# Substitutions in a minibinder against an Algimonas acyl-CoA thioesterase

Our target is an acyl-CoA thioesterase from Algimonas, possibly just one domain of it: MKFLSRRLVMPADLNSRGTLFGGRLLAWIDEEASVYAAVESGAELVATKYISEMDFQAPAMLGDVVEIGMEITNTTRVSITLRCSVRELRSKRDIVRIDRMVFVAIDDNGRPTRLPCGPGLSQSDSP

Our starting minibinder, 63 residues long, is: DDEEEVEIRVFGFTISVIRKKDGRYTFKMERDFDDDDDDDDDFYENYKKALAIFQEMIDILFQ

Modelled complex:
Amino acid sequence: MKFLSRRLVMPADLNSRGTLFGGRLLAWIDEEASVYAAVESGAELVATKYISEMDFQAPAMLGDVVEIGMEITNTTRVSITLRCSVRELRSKRDIVRIDRMVFVAIDDNGRPTRLPCGPGLSQSDSP
Amino acid sequence: DDEEEVEIRVFGFTISVIRKKDGRYTFKMERDFDDDDDDDDDFYENYKKALAIFQEMIDILFQ
């Protein structure tokens, strides 16, 4: 699991109860995951196909530094699967876990396409 | 009480929210397998719209 992103929770990010909007956090997660998937696969652009159950374990509060961690768990010819863990930087308190996020590579027309670094030389490519 | 589940289909995606008995929520979003396969397909624009609705549902339920 690599924690490559850190975001300070600011007043504009809070709901009326003084905690980070869950949708705001999802936007940060999806952006980081999309970038990570594109960089690691060599795709120029990816789109989200599936986000599994988001397990909200604790709120993030004003002044917390949110750490977003990503790990590739599977790759196919057209998709990249990640898992995500979000924690507070200093305390390591878990905030959100997502077991599966599935991204597909898309071409210049926005259509699904093959991954550039896909299994072109896979072990099961016998005729 | 039983777990509550709401499912919404928008822009070629299915968005689900499940409220567990302990008061926690699970949220998921999945692309429908259907595509129209037009050259000027709005797949990426539809994905962004669905994601925005997904984010809003999470925010509403946590308020």
């Amino acid at each position: 699991m690599k924690f490559l992103s850190r975001r300070l929770v600011m007043p504009a990010d809070l709901n009326s109860r003084g905690t980070l909007f869950g949708g705001r956090l999802l936007a940060w997660i999806d952006e980081e995951a999309s970038v990570y998937a594109a960089v690691e696969s060599g795709a120029e652009l990816v789109a989200t196909k599936y986000i599994s159950e988001m397990d909200f374990q604790a709120p993030a509060m004003l002044g917390d530094v949110v750490e977003i961690g990503m790990e590739i768990t599977n790759t196919t010819r057209v998709s990249i699967t990640l898992r995500c863990s979000v924690r507070e930087l200093r305390s390591k308190r878990d905030i959100v876990r997502i077991d599966r996020m599935v991204f597909v590579a898309i071409d210049d027309n926005g259509r699904p396409t093959r991954l550039p670094c896909g299994p072109g030389l896979s072990q099961s490519d016998s005729p | 009480d039983d777990e509550e589940e709401v499912e919404i289909r928008v822009f070629g995606f299915t968005i689900s929210v499940i409220r567990k008995k302990d008061g926690r929520y699970t949220f998921k979003m999945e692309r429908d397998f259907d595509d129209d396969d037009d050259d000027d397909d709005d797949f990426y624009e539809n994905y962004k719209k669905a994601l925005a609705i997904f984010q809003e549902m999470i925010d509403i339920l946590f308020q």

Every structure and binding outcome here is a prediction, with no experimental measurement behind it.

Round 1. We begin with D42N, in the binder's helix. The starting design has no reliable placement on the target, so we cannot say what Asp42 touches. The predicted affinity of the variant, set against the parent sequence (our best design so far), comes out about even. Removing this charge leaves the placement just as uncertain, and we keep the parent.

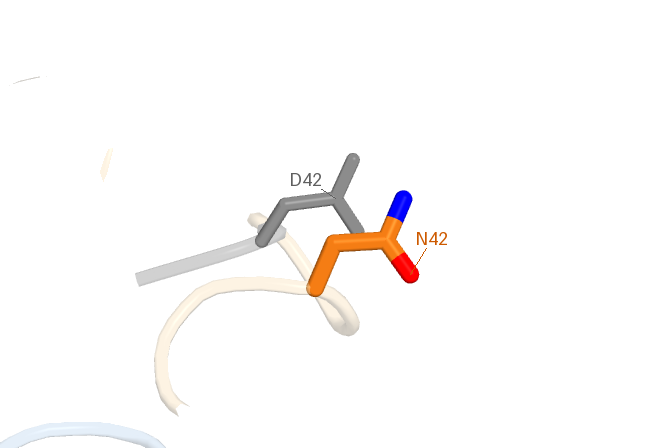
D42N is shown with no target residue near enough to draw; in these close-ups the old side chain is gray, the new one orange and target residues blue. Here and below, any dashes link polar atoms that lie close in one sampled model; only those that persist from model to model count as bonds in the text.

Round 2. Next comes F43L+L51I+Q55H, all in the helix, again with no known partners for the old residues. When these substitutions are introduced, the modelled complex is weaker. There is still no dependable pose to tell us why, and we drop them.

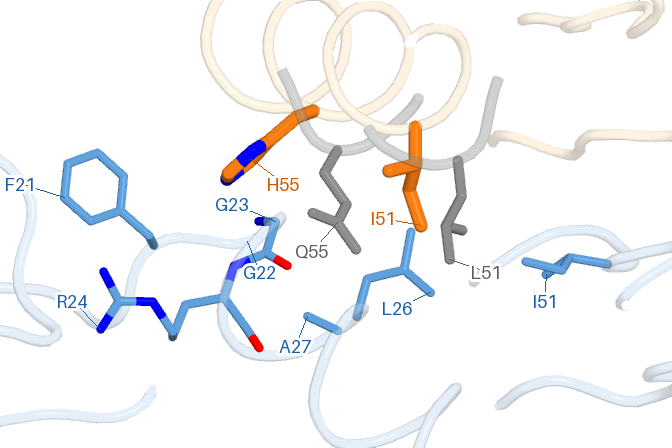
Q55H and L51I are shown with target Phe21, Gly22, Gly23, Arg24, Leu26, Ala27 and Ile51.

Round 3. Now we try M29F in the binder's third strand, where Met29 has no contacts we can trust. If this substitution is made, the binder is expected to bind far better. A well-defined pose appears, with Phe29 lying against target Ile51 and hydrogen-bonding to it, backbone to backbone. Methionine could make that backbone bond too, so the likely difference is the rigid ring, which offers a broad hydrophobic surface and may steady the strand pairing. This becomes the parent sequence.

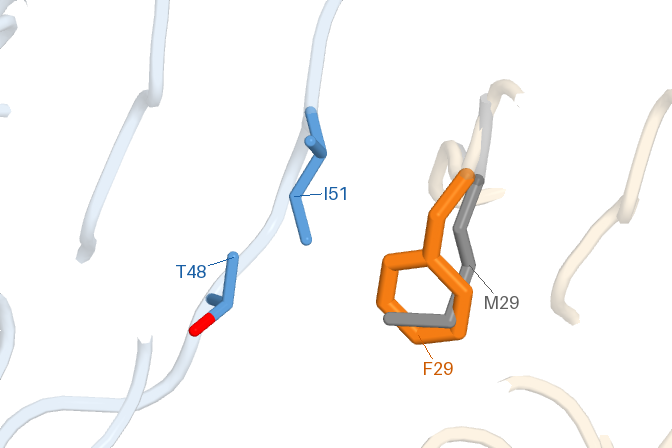
M29F is shown with target Thr48 and Ile51.

Round 4. Take F29E+D41Y+Y44F. Phe29 sits on target Ile51, and in the helix Asp41 forms a salt bridge with target Arg111. Tyr44 covers target Leu45, Ala47, Ile106 and Gly110, with a backbone bond to that glycine. According to the prediction, the variant is far worse at holding the target. The defined pose is gone. A charge against Ile51 is the natural suspect, although the other substitutions may contribute. The parent stays.

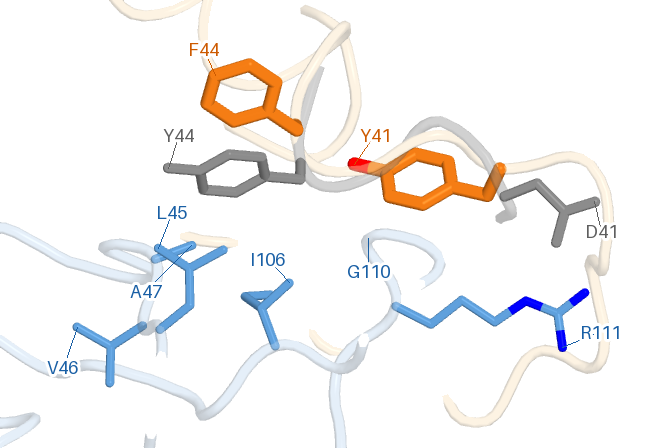
Y44F and D41Y, with the variant laid onto the parent's pose, are shown with target Leu45, Val46, Ala47, Ile106, Gly110 and Arg111.

Round 5. Here we have T26S+D42N+Q55M. Thr26, on the third strand, hydrogen-bonds to target Glu53 and also touches Met54 and Asp55. Asp42 has no lasting partner, and Gln55 rests on target Gly23, Leu26 and Ala27. The combination leaves the predicted hold about as it was. Ser26 keeps only Glu53, hydrogen bond included, Asn42 stays free, and Met55 covers the same patch as glutamine. So little changes that a tie seems reasonable, and we retain the parent.

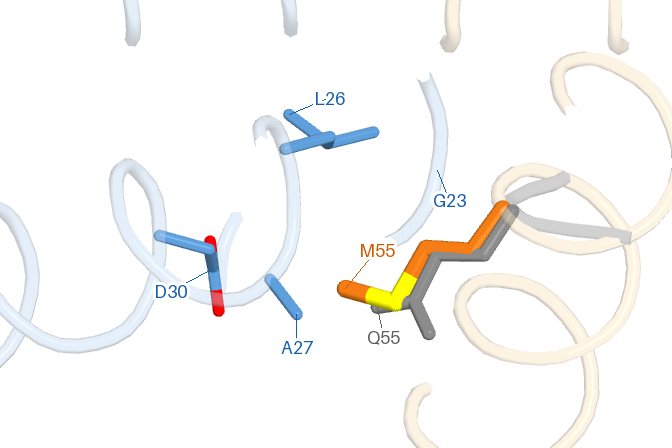
Q55M is shown with target Gly23, Leu26, Ala27 and Asp30.

Round 6. We turn to E30Q+D42N+F62M. Glu30, on the third strand, lies against target Tyr50, Asp42 is unengaged, and Phe62, near the helix end, meets target Phe56. The sequence containing these substitutions is predicted to bind more tightly. Yet the partners are unchanged, so the contacts do not explain the gain. Shedding negative charge from a very acidic binder might help, though D42N has shown no benefit so far. All three are carried forward.

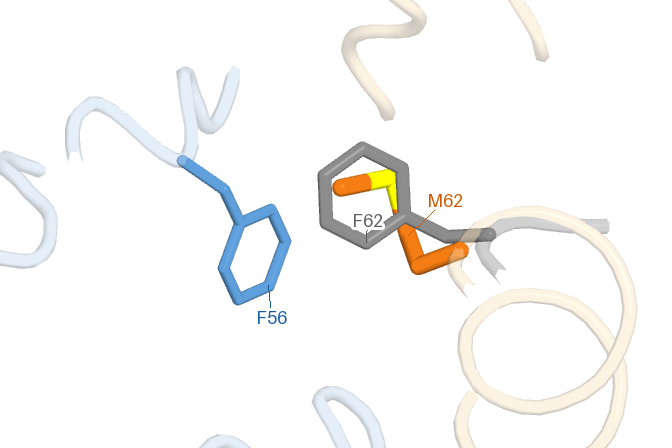
F62M is shown with target Phe56.

Round 7. Consider Y44L+Q55I+D59N. Tyr44 and Gln55 occupy the patches we have just seen. Asp59, late in the helix, touches target Phe21 and hydrogen-bonds to the backbone of Gly22 and Gly23. The computed affinity comes out behind the parent's. Leu44 retains only Gly110, Ile55 keeps the old partners, and Asn59 loses the bond to Gly22. Binder Phe43 and Leu51 also give up contacts, while Tyr47 gains one to the target backbone. Thinner hydrophobic cover and poorer backbone bonding at position 59 are both plausible causes. We set this aside.

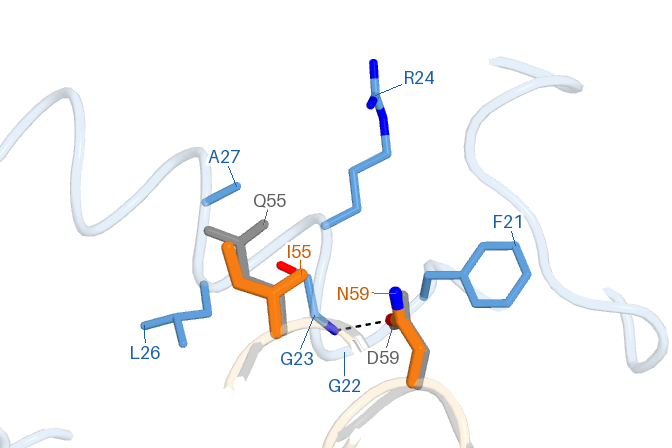
D59N and Q55I are shown with target Phe21, Gly22, Gly23, Arg24, Leu26 and Ala27.

Round 8. Next is F29Y+D40L+Y47K. Phe29 rests on target Ile51, and Asp40, in the helix, on target Pro112. Tyr47, further along, lies over target Ala47 and Thr48 and hydrogen-bonds to Thr48 and Asp30. With these substitutions, the predicted complex is much weaker. Tyr29 actually touches more, from target Thr48 through Ile51, and Lys47 forms a salt bridge with Asp30. But Leu40 leaves Pro112, and binder Thr26 loses its bond to target Glu53. New contacts, it seems, need not mean a better fit. We stay with the parent.

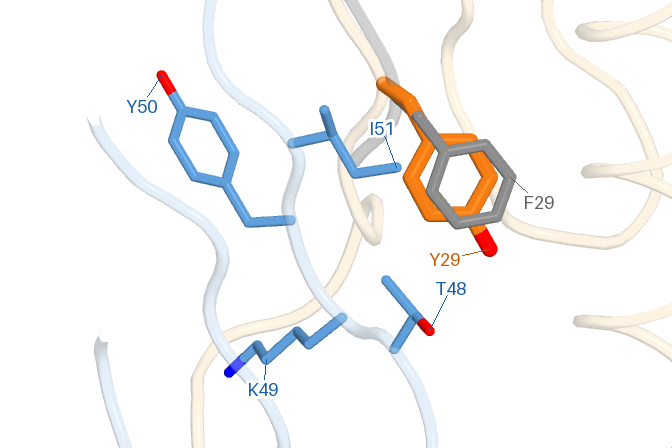
F29Y is shown with target Thr48, Lys49, Tyr50 and Ile51.

Round 9. Now F43Y+L51M+Q55M, all in the helix. Phe43 sits on target Val104, Ile106 and Pro112, Leu51 touches target Asp30, and Gln55 covers target Gly23, Leu26 and Ala27. If these are made, we expect better binding. Tyr43 keeps its partners, adds Ala47, and hydrogen-bonds to the backbone of Thr48 and, through its own backbone, to Gly110. Met51 moves onto target Leu26 and Thr48, and Met55 keeps its patch. Binder Phe29 now reaches Thr48, though a few neighbouring contacts lapse. The added hydroxyl and the less polar surroundings of position 51 probably help, but neither is tested alone. This is our new parent.

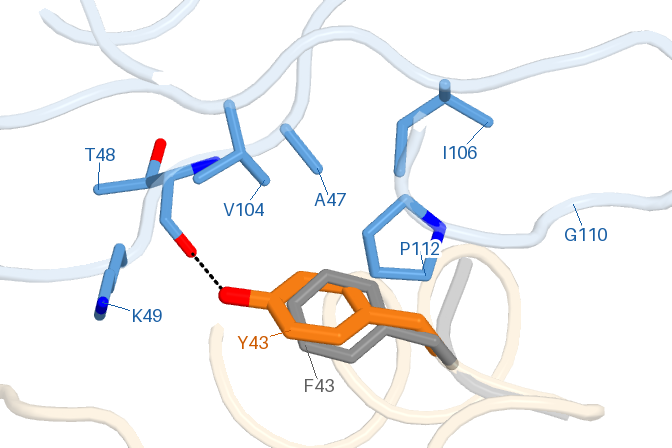
F43Y is shown with target Ala47, Thr48, Lys49, Val104, Ile106, Gly110 and Pro112.

Round 10. We try R24E+Y47D+D59R. Binder Arg24, on the third strand, pairs with target Asp55, Tyr47 bonds to target Asp30, and Asp59 bonds to target Gly22 and Gly23. The prediction makes this variant far worse at holding the target, and no reliable pose remains. Chemistry suggests why: acids would now face both target aspartates, and arginine cannot accept hydrogen bonds as aspartate does. We keep the parent.

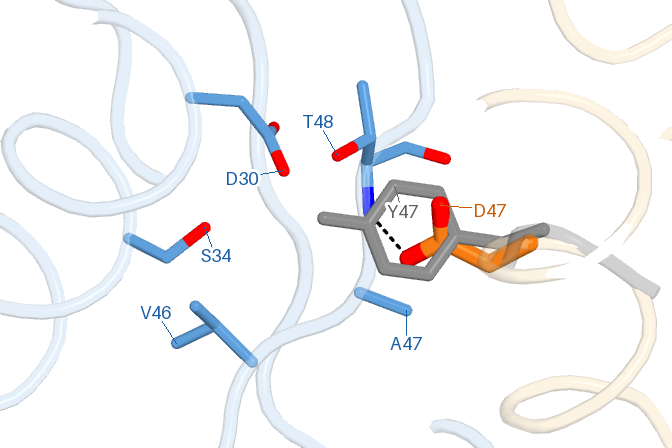
Y47D is shown with target Asp30, Ser34, Val46, Ala47 and Thr48.

Round 11. Here is I18R+D59F+M62F. Ile18, on the second strand, touches target Glu53, Asp59 engages target Phe21 and the glycines after it, and Met62 meets target Phe56. These substitutions leave the modelled hold far looser. Arg18 gains a salt bridge with Glu53, and Phe62 still meets Phe56. Phe59 touches Phe21 but cannot bond to the glycines, which may be the main cost. None is kept.

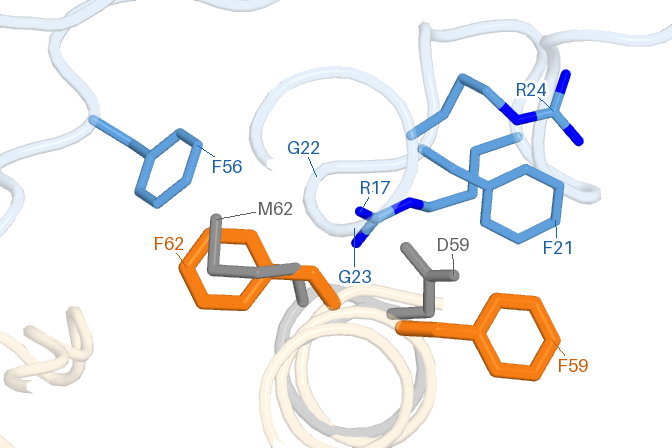
D59F and M62F are shown with target Arg17, Phe21, Gly22, Gly23, Arg24 and Phe56.

Round 12. Take K28R+Y44R+Q63M. Lys28, on the third strand, lies against target Glu53, and Tyr44 covers target Leu45, Ile106 and Gly110. The terminal Gln63 touches target Asn15 and bonds to Ser16. This sequence is predicted to bind far more loosely. Arg28 forms a salt bridge with Glu53, and Met63 finds a backbone bond to target Arg17. Arg44, however, only grazes Leu45, and binder Asp41 loses its bridge to target Arg111, perhaps because the nearby arginine repels it. Binder Thr26 loses its hydrogen bond too. The parent stands.

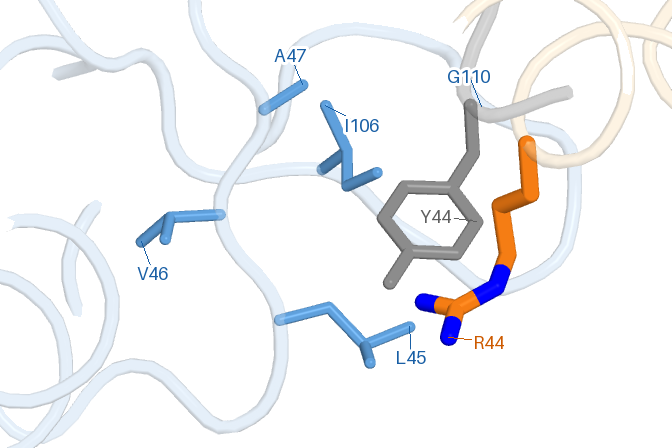
Y44R is shown with target Leu45, Val46, Ala47, Ile106 and Gly110.

Round 13. Next we make I60K, at a helix position with no persistent target contact. Its predicted affinity comes out about level with the parent's. Lys60 finds no partner either, so this position presumably lies outside the interface. We leave Ile60 in place.

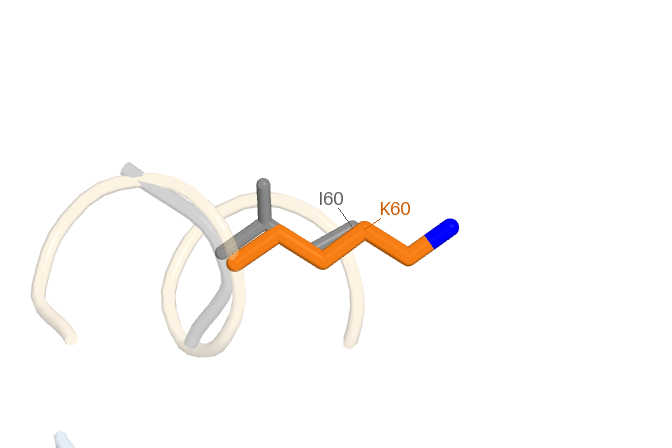
I60K is shown with no target residue close enough to draw.

Round 14. Consider F29Y+D41W+D59I. Phe29 touches target Thr48 and Ile51, Asp41 pairs with target Arg111, and Asp59 bonds to the target's glycine backbone. When these are introduced, the computed complex is weaker. Tyr29 again spreads along the target strand and now bonds to the Thr48 backbone, while binder Tyr43 loses its own bond there, so the two may compete. Trp41 and Ile59 give up the aspartates' polar interactions, and new contacts from binder Asp39 and Asn42 apparently do not compensate. We drop the variant.

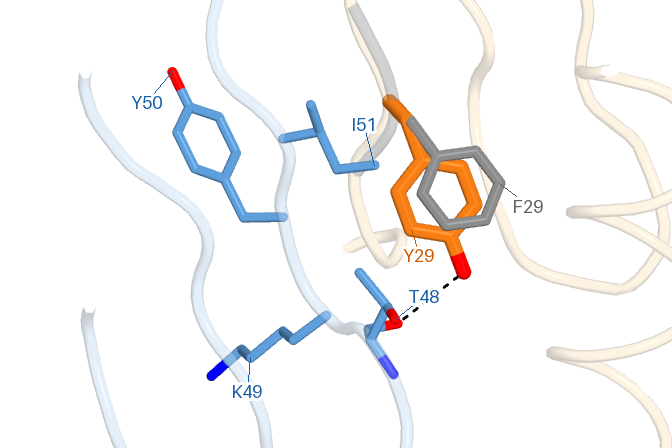
F29Y is shown with target Thr48, Lys49, Tyr50 and Ile51.

Round 15. Now K20D+Y44W+Y47Q. Lys20, on the second strand, forms a salt bridge with target Glu53. Tyr44 covers target Leu45, Ile106 and Gly110, and Tyr47 bonds to target Asp30. If we make these, binding is expected to be worse. Trp44 keeps tyrosine's contacts, and Gln47 bonds to Thr48 instead of Asp30. Asp20 disengages, and binder Ile18 and Thr26 also lose interactions with Glu53, suggesting that like charges push this edge apart. The parent is unchanged.

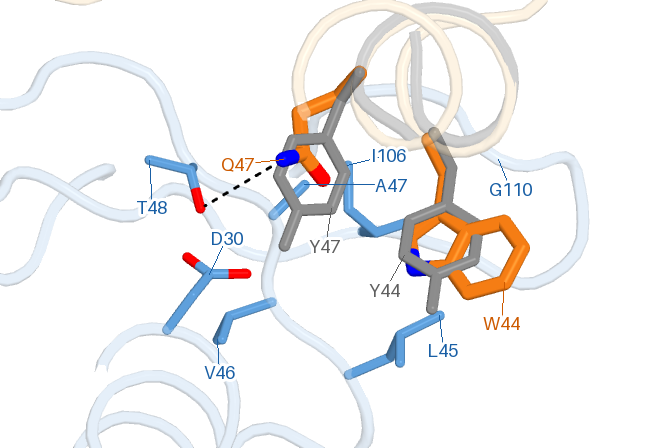
Y44W and Y47Q are shown with target Asp30, Leu45, Val46, Ala47, Thr48, Ile106 and Gly110.

Round 16. We come to T26S+R31S+F54L. Thr26 bonds to target Glu53, Arg31 on the same strand pairs backbones with target Lys49, and Phe54 in the helix touches target Leu26 and Met54. According to the prediction, the variant is about as good at holding the target. Both serines keep the hydrogen bonds, the one at 31 needing only backbone. Ser26 and Leu54 lose Met54, perhaps offset by a new salt bridge from binder Asp35 to Lys49. We retain the parent.

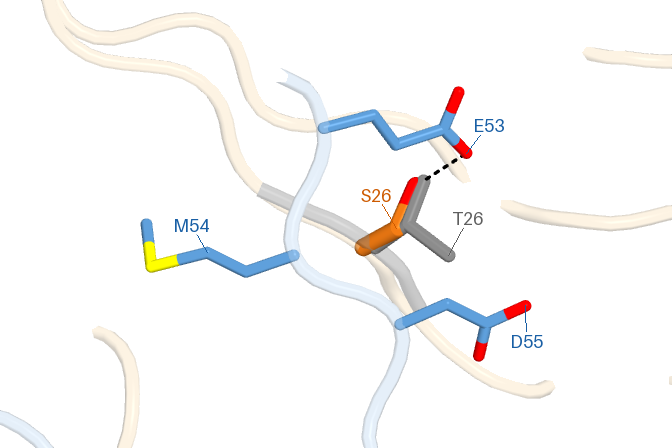
T26S is shown with target Glu53, Met54 and Asp55.

Round 17. Here Y44E stands alone, replacing the ring that covers target Leu45, Ile106 and Gly110. It leaves the predicted hold far looser. Glu44 keeps Ile106 and the backbone bond to Gly110 but loses Leu45, and binder Tyr43 loses its bond to target Thr48. This time the effect belongs to one position, probably because a charged side chain is a poor cover for a hydrophobic patch. Tyr44 stays.

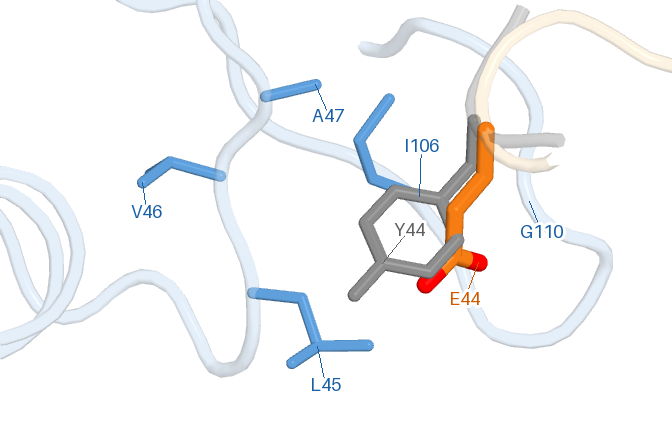
Y44E is shown with target Leu45, Val46, Ala47, Ile106 and Gly110.

Round 18. Next is N42Q+Y47F+D59Q. Asn42 just brushes target Gly110, Tyr47 bonds to target Asp30, and Asp59 bonds to target Gly22 and Gly23. The sequence containing them is predicted to bind much more loosely. Gln42 has no regular partner. Phe47 still lies on Ala47 and Thr48 but lacks the hydroxyl for Asp30, and Gln59 retains only Phe21. Binder Tyr43 also loses its hydrogen bonds. These polar links probably position the helix, and we keep the parent.

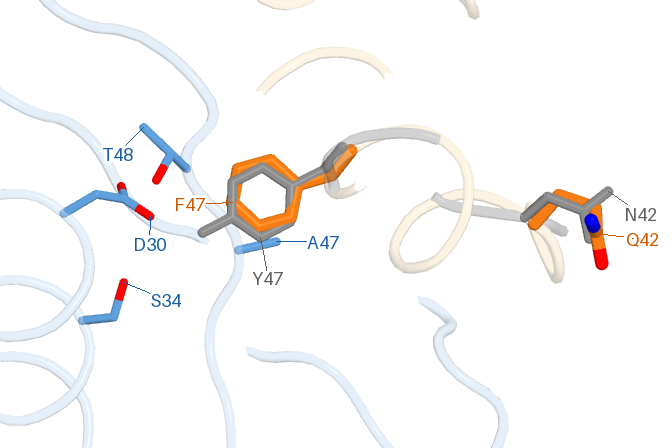
Y47F and N42Q are shown with target Asp30, Ser34, Ala47 and Thr48.

Round 19. We make T26S by itself, where Thr26 bonds to target Glu53 and touches Met54 and Asp55. The modelled affinity comes out about even. Ser26 keeps the bond and loses only Met54, so threonine's methyl group appears dispensable. The parent is retained.

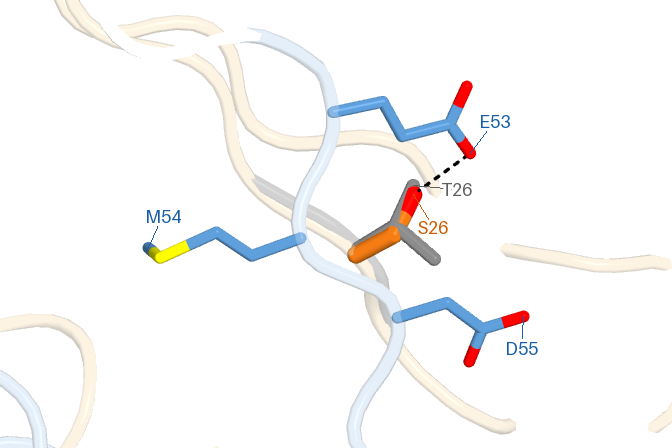
T26S is shown with target Glu53, Met54 and Asp55.

The best design, then, is the one from round 9. It carries M29F+E30Q+D42N+F43Y+L51M+Q55M+F62M, has a well-defined modelled interface, and is predicted to bind far better than the start: DDEEEVEIRVFGFTISVIRKKDGRYTFKFQRDFDDDDDDDDNYYENYKKAMAIFMEMIDILMQ

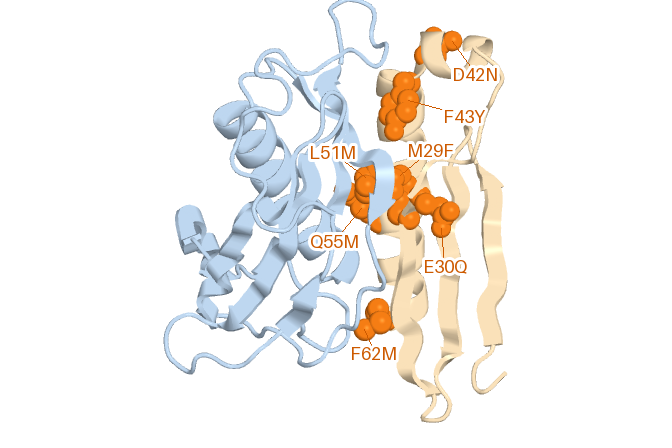
The whole final complex is shown with the target pale blue, the binder pale orange and the side chains that differ from the start as orange spheres.

So what does this target want? The predictions favor a binder strand that pairs with the backbone of target Lys49, Ile51 and Met54, with phenylalanine at binder position 29 against Ile51. Beside it, they favor a small hydroxyl side chain at 26 and positive charges at 20 and 24, facing target Glu53 and Asp55.

Along the binder's helix, they favor aromatic residues at 43 and 44 over the hydrophobic surface of target Leu45, Val104, Ile106 and Pro112. The preferred design has methionines at 51, 55 and 62, against target Leu26, Ala27 and Phe56. Its polar anchors are Asp41 to target Arg111, Tyr43 to the Thr48 backbone, Tyr47 to Asp30, and Asp59 to the backbone of Gly22 and Gly23.

The predictions argue against charge at binder positions 29 and 44, acids facing the target's acids, and replacing Tyr47 or Asp59, even when a new salt bridge appears in the bargain. Of the substitutions that moved the outcome, only M29F and Y44E were tested alone, so those are the firmest lessons, and the rest are inferred from combinations.